# Mutations at the interface of a minibinder with a LysR substrate-binding domain

The target is a LysR substrate-binding domain-containing protein from Duganella sacchari: MRHAFGLIADAERAIQGQDGELRGKVRLSVPTTYGHYRLPALLQPFMARHPQVSIELSISNRNVDLVAEGYDMAIRLGELADSGLAAKRLGDEAVCLVASPDYLKRAGTPQNLEQLGRHACLPFIMPSSGRQAPWLLHVDGQDIDWLAPARMLVSDDVLGVVSLAQQGLGICQTYHFVAQERLNSG

The starting design is a 63-residue minibinder: MSRRDPDGVRIWVVLLRRPGERLVARVPADDEQERLDLVLRAVLSGVHIEFDDDTGHFSIYRD

Computed backbone of the complex, before any changes:
Amino acid sequence: MRHAFGLIADAERAIQGQDGELRGKVRLSVPTTYGHYRLPALLQPFMARHPQVSIELSISNRNVDLVAEGYDMAIRLGELADSGLAAKRLGDEAVCLVASPDYLKRAGTPQNLEQLGRHACLPFIMPSSGRQAPWLLHVDGQDIDWLAPARMLVSDDVLGVVSLAQQGLGICQTYHFVAQERLNSG
Amino acid sequence: MSRRDPDGVRIWVVLLRRPGERLVARVPADDEQERLDLVLRAVLSGVHIEFDDDTGHFSIYRD
């Protein structure tokens, strides 16, 4: 039973000097959205396969300094600041607008950008810049970056906008993997 | 159009840059699961990896 993964595992065992048993500790920093809603499912098969590995996981939206704080790696979404670090693409994720059914019953479902601007919008302040994160919208065949008029402006923990939206306080934009989990529960 | 990427927002793994001199392997990693698995294993093994956007493969180097 031979494939490319088998060849890589053999090379790694030779490097580590053991019969294919990976061990050690990885210190990993991830944002709250990814850490709560995506990373656990991705890590589960890895941790099950490698019982001698431990992961020290920091789940926060703070831009950590990998060198100064001793992290081995970080996961980040969106644009990267120039930092001299190596960055590798893991994938892409869609964003979507989210509101509770109760909110939409009361306020209606916005059909265009003008209507959306009259809704209670819950934008986020990016920790890296201190500026409001524009909403990434696709309107009339065009992709636009839109600065939502803020009914409530949320900082530090981006999941805060989702929590507020779930309670009917307005509309937020979040990643599809967050919305998918929250839509199933509410 | 001011899209960040074709389907929305790019997901990155960020690590310390290190030199790798000797190529050991080239491995395809087609989805997020495979890519994260490979990066974790590379970090634990102390090997350097590079991603080739043109081929979708990781190149694995040793010191």

The binder's second strand runs between two target segments, A74–G78 and A86–E93, forming backbone hydrogen bonds with both. Its helix lies against a largely nonpolar surface that includes target V26, L42, F46, M73 and L90.

Plausible as they may be, all structures and binding effects described here are computed, not measured. Each variant is built on and compared with the reference, the best design up to that point.

## G8T/R41A

If G8T/R41A is introduced, the predicted verdict for binding is improvement. On the second strand, binder G8 only grazes the target, whereas threonine rests against target E93. In the helix, R41 lies on target L22 and F46, and alanine on I15 and L22. Binder D7 also gains a backbone hydrogen bond to target V95. Threonine favors strand geometry and alanine removes a charge from a nonpolar patch, so either could help. This variant becomes the reference.

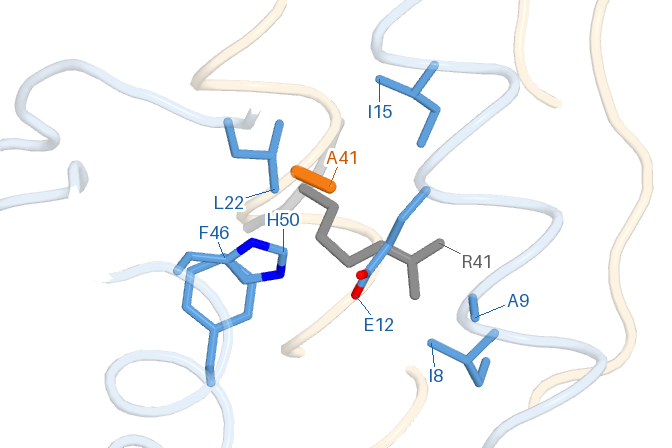
R41A near target I15, L22 and F46, with the old side chain gray, the new one orange and target residues blue. The close-ups each come from a single predicted structure, whose polar contacts are dashed; the description keeps to bonds found in a majority of the models.

## D7H/L40E/I49Q

The predicted result for D7H/L40E/I49Q is a large setback. The variant cannot be placed reliably on the target. In the reference, binder D7 bonds to target V95 through its backbone, I49 only brushes target K88, and L40 sits against target V26, F46 and M73. A carboxylate in that hydrophobic cluster is the likeliest cause, though it is not tested alone.

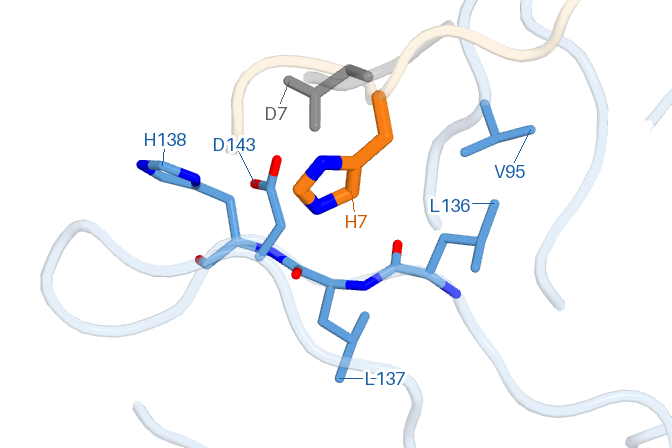
D7H beside target V95, L136, H138 and D143.

## V13Q/D37Q/L44K

The V13Q/D37Q/L44K variant is predicted to be a far looser binder than the reference. No dependable binding mode emerges. Binder V13 had rested on target M73, K88 and L90, and L44 on target L22, G24, V26, F46 and V53. Polar replacements probably suit neither site. D37Q also removes the charge that formed a salt bridge with target R49.

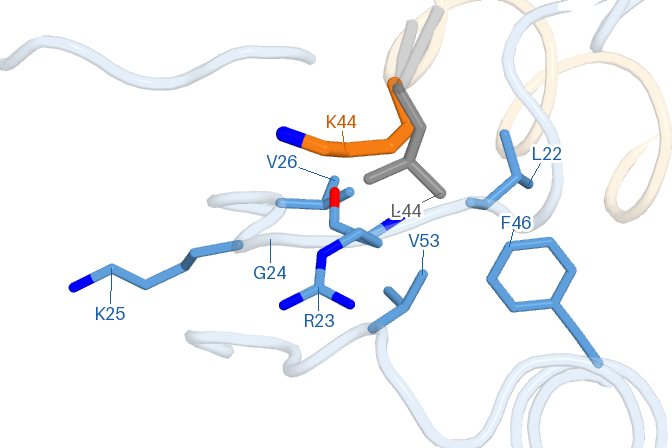
L44K among target L22, G24, V26, F46 and V53.

## R10V/A41S

Given R10V/A41S, the model expects essentially unaltered binding. At binder position 10, valine keeps the backbone bond to target G78 and the contact with R89 but loses the salt bridge to D92. It also ends the like-charge pairing with target R89, which may compensate. Binder S41 retains target I15 and loses L22. The reference stands.

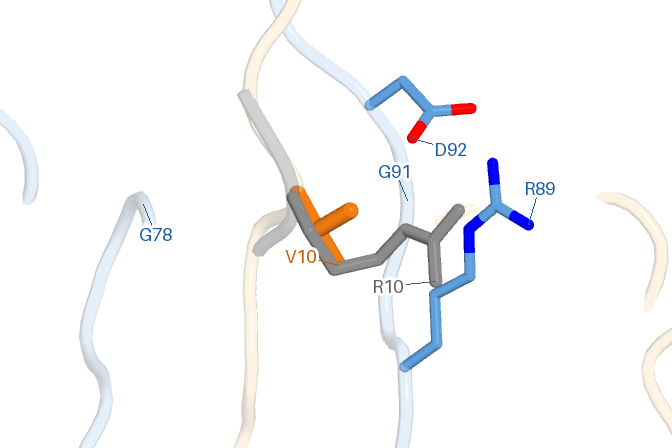
R10V near target G78, R89 and D92.

## P6R/L36F

In the P6R/L36F variant, the binder's predicted hold on the target is about unchanged. Binder P6, in a loop, touches target H138, while arginine finds no stable partner. In the helix, F36 extends the leucine's contact with target L42 to L39 and L43. The ring seems to fit, but the pair brings no net gain and is not retained.

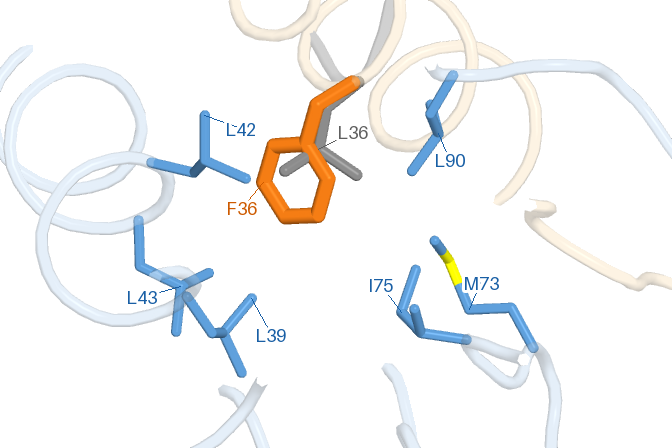
L36F near target L39, L42 and L43.

## V14F/L36W

With V14F/L36W, the predicted verdict is impairment. Binder F14 adds target R76 and A87 to the valine's contacts with L80 and L85. W36 reaches beyond target L42 to L28, M73, I75 and others, and hydrogen-bonds to Y34. Meanwhile, binder L40 loses target V26, and R10 and I11 stop resting on target D92. The larger rings may crowd the interface despite touching more of it.

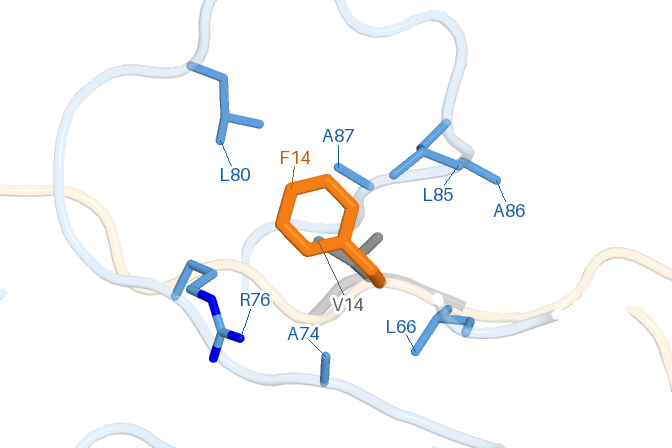
V14F near target R76, L80, L85 and A87.

## I11E/I49V

In summary, I11E/I49V is a large predicted setback. Binder I11 nestles against target Y34, L77 and L90 and forms backbone bonds with L90 and G91. In the variant the binder shifts, and E11 instead bonds to target G78 and forms a salt bridge with R89, close to the like-charged D92. Position 49 hardly engages target K88 in either form. The glutamate probably cannot occupy the isoleucine's nonpolar site, which would displace the strand.

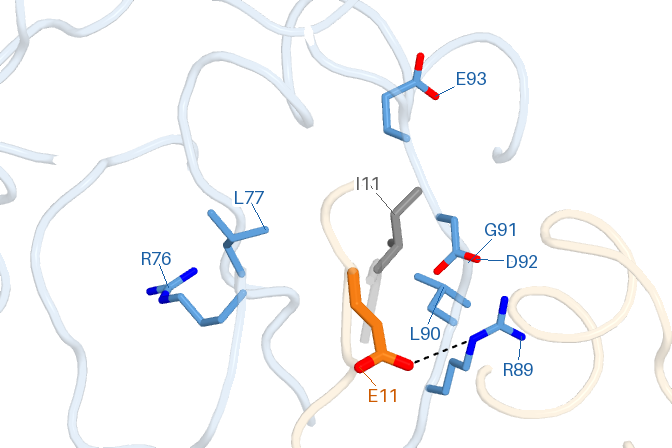
I11E near target L77, R89, L90 and D92.

## D7G/L15V

The D7G/L15V variant is predicted to be a tighter binder than the reference. Binder G7 keeps the backbone bond to target V95 and adds one to D143, while binder R4 gains a salt bridge to D143. Removing an aspartate near this acidic residue plausibly eases repulsion. V15, further along the strand, keeps the leucine's contacts with target A86, and its contribution cannot be separated. Both mutations are carried forward.

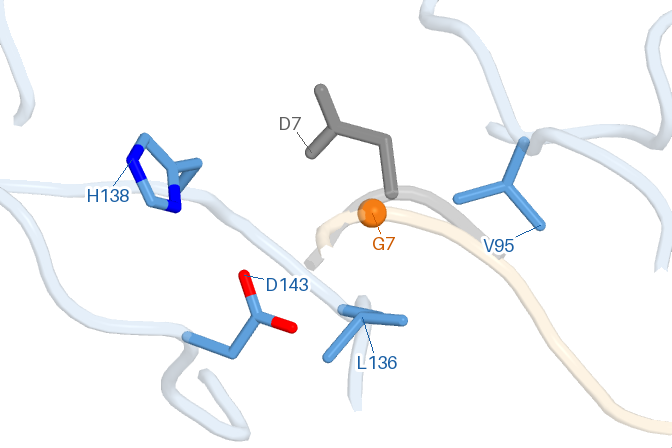
D7G near target V95 and D143.

## V9K/L44W

Given V9K/L44W, the model expects greatly diminished binding. Binder V9 lies against target L77, V95 and Y175; lysine trades L77 for L136 and brings a charge to a nonpolar site. W44 keeps the leucine's partners, reaches target S54 and I55, and hydrogen-bonds to the backbone of R23 and G24. However, binder L40 loses target V26 and binder A41 loses target L22, suggesting that the indole pushes the helix aside.

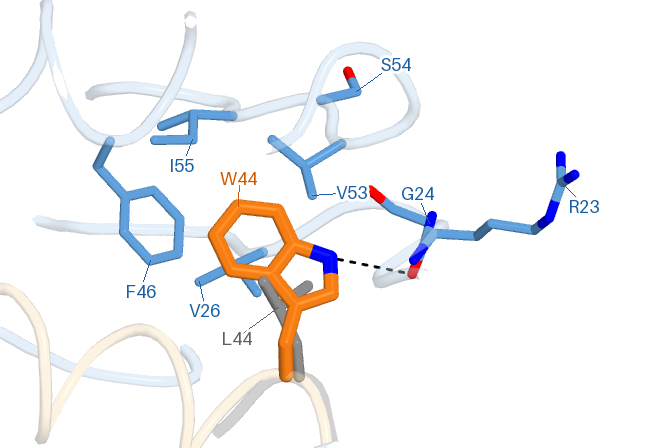
L44W near target G24, V26, F46, V53 and I55.

## V9F/E32Y

In the V9F/E32Y variant, the predicted hold is much weaker. Like lysine, binder F9 exchanges target L77 for L136, so this site may prefer a compact side chain. In the helix, binder E32 has a salt bridge to target R38 and a hydrogen bond to Y34. Tyrosine loses both and turns toward target L90–E93. Either change could account for the decline.

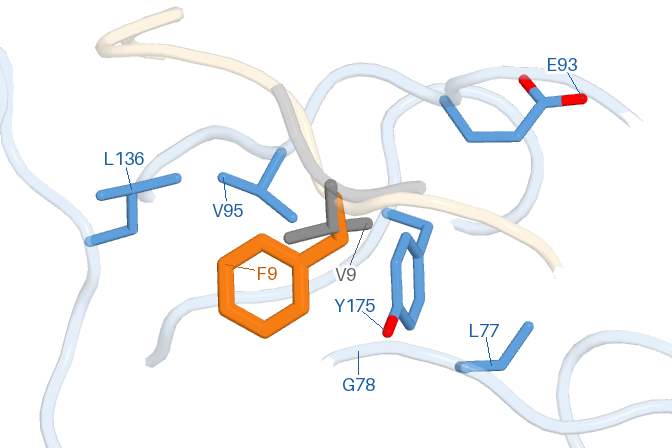
V9F near target L77, V95, L136 and Y175.

## V14N/R17P/V47L

If V14N/R17P/V47L is introduced, binding is predicted to improve. Binder N14 keeps the backbone bond to target A74 but touches A87 instead of L80 and L85. In the loops, P17 gives up the arginine's hydrogen bonds to target G84 and L85, and L47 loses the valine's contact with target I15. These losses do not explain the gain. It may come from neighbors, since binder L16 now meets target L66 and V67, and V13 reaches target I75. This variant becomes the reference.

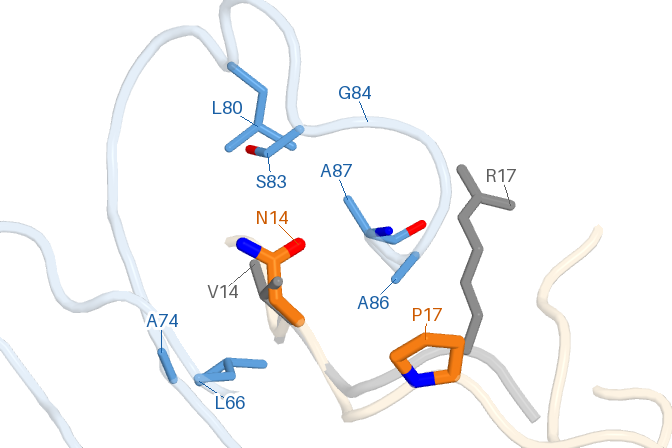
V14N/R17P near target A74, L80, G84 and A87.

## R10F/V13A

The predicted result for R10F/V13A is a large setback. The binder moves, and both new residues make only glancing contact. Position 10 loses its salt bridge to target D92 and its backbone bond to G78. Position 13 loses its backbone bond to target K88 and its fit against M73, I75 and L90. Alanine may be too small to anchor the strand, but the phenylalanine could also be responsible.

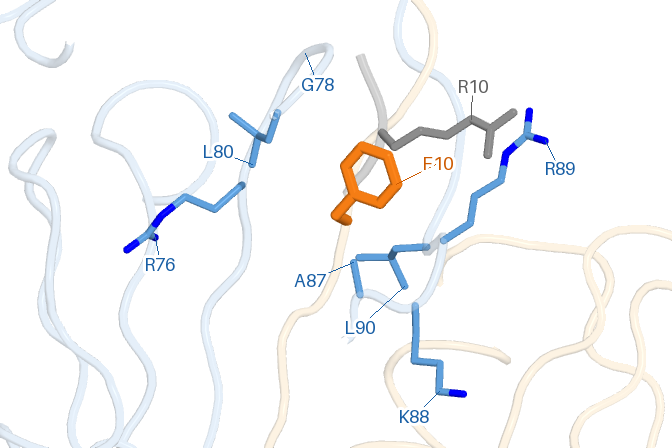
R10F near target R76, G78 and R89, with the old binder laid onto the new pose.

## A25T/L36K/V43I

The A25T/L36K/V43I variant is predicted to bind far more loosely than the reference. Its position on the target is uncertain. In the reference, binder A25, on the third strand, touches target A11. In the helix, L36 rests on target L42 and L90, and V43 on target V26, D72 and M73. A lysine charge among leucines is the most obvious liability, although the other mutations add bulk at existing contacts.

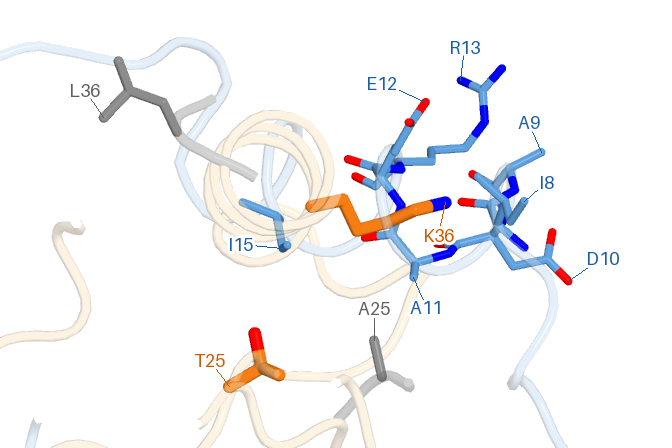
L36K/A25T with target I8 through R13 and I15, the variant laid onto the earlier design's pose.

## R10F/G56N

Given R10F/G56N, the model expects sharply diminished binding. Binder F10 forms its backbone bond with target R76 instead of G78, lies on L80 and R89, and lacks the D92 salt bridge. Binder G7 moves from target V95 to E93, consistent with the strand slipping out of register. Position 56 has no lasting target contact in either form. Since valine was tolerated at position 10, the ring is a likelier problem than the lost charge, though G56N could affect the fold.

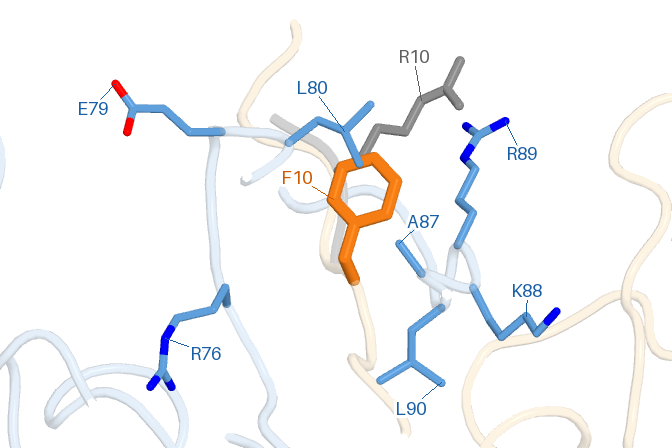
R10F near target R76, L80 and R89, with the old binder laid onto the new pose.

## S2P/I49V

In the S2P/I49V variant, the predicted hold is about the same. Binder position 2 stays clear of the target, and position 49, on the fourth strand, bonds to target K88 through its backbone with either side chain. This tolerance supports I11E as the cause of the earlier I11E/I49V setback. The reference is kept.

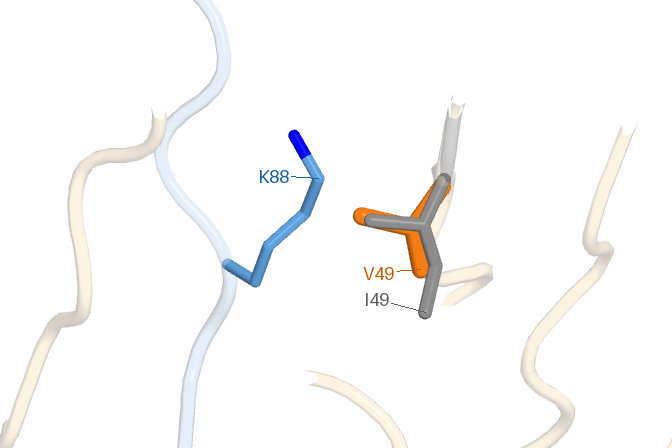
I49V beside target K88.

## M1F/T8N/V13W

With M1F/T8N/V13W, the predicted verdict is severe impairment. The model finds no trustworthy arrangement of the complex. In the reference, binder M1 has no regular partner, T8 touches target E93 and A94, and V13 fits against target M73, I75, K88 and L90. Tryptophan is probably too large for that space, though the mutations are not separated.

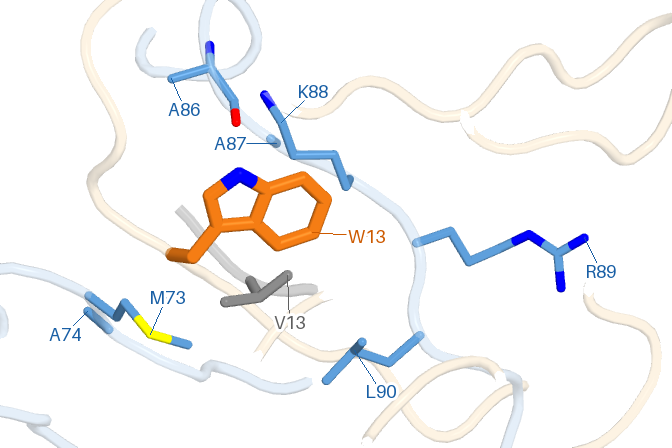
V13W near target M73, K88 and L90, with the variant laid onto the earlier design's pose.

## Final design

The best design carries D7G/G8T/V14N/L15V/R17P/R41A/V47L: MSRRDPGTVRIWVNVLPRPGERLVARVPADDEQERLDLVLAAVLSGLHIEFDDDTGHFSIYRD

It is predicted to bind far better than the starting design, and its interface is modelled with confidence.

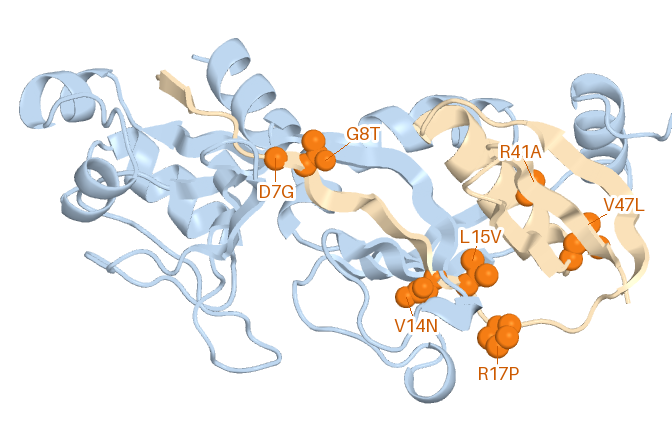
The final complex, with the target pale blue, the binder pale orange and side chains that differ from the start as orange spheres.

## What the predictions favor

The predictions favor a binder strand that pairs in register with the target backbone from position 7 to 16. Binder V9, I11 and V13 supply compact, branched hydrophobic side chains for the surface formed by target M73, I75, L77, L90 and V95. Every variant that replaces one of them fares far worse, although always alongside other mutations. Position 10 accepts arginine or valine but apparently not phenylalanine. Binder W12, never varied, lies against target L80 and A87–R89.

On the helix, the favored pattern is leucine at binder positions 36, 40 and 44, facing target V26, L42, F46 and V53, with phenylalanine tolerated at 36. Binder E32 provides a charged partner for target R38. The gains accompany changes around this core, including glycine at 7, threonine at 8 and alanine at 41.

The predictions argue against charges in the nonpolar sites, tryptophan at binder positions 13, 36 or 44, and probably an acidic side chain near target D143. Additional contacts alone are a poor guide when they come at the expense of the strand's register or the helix's fit.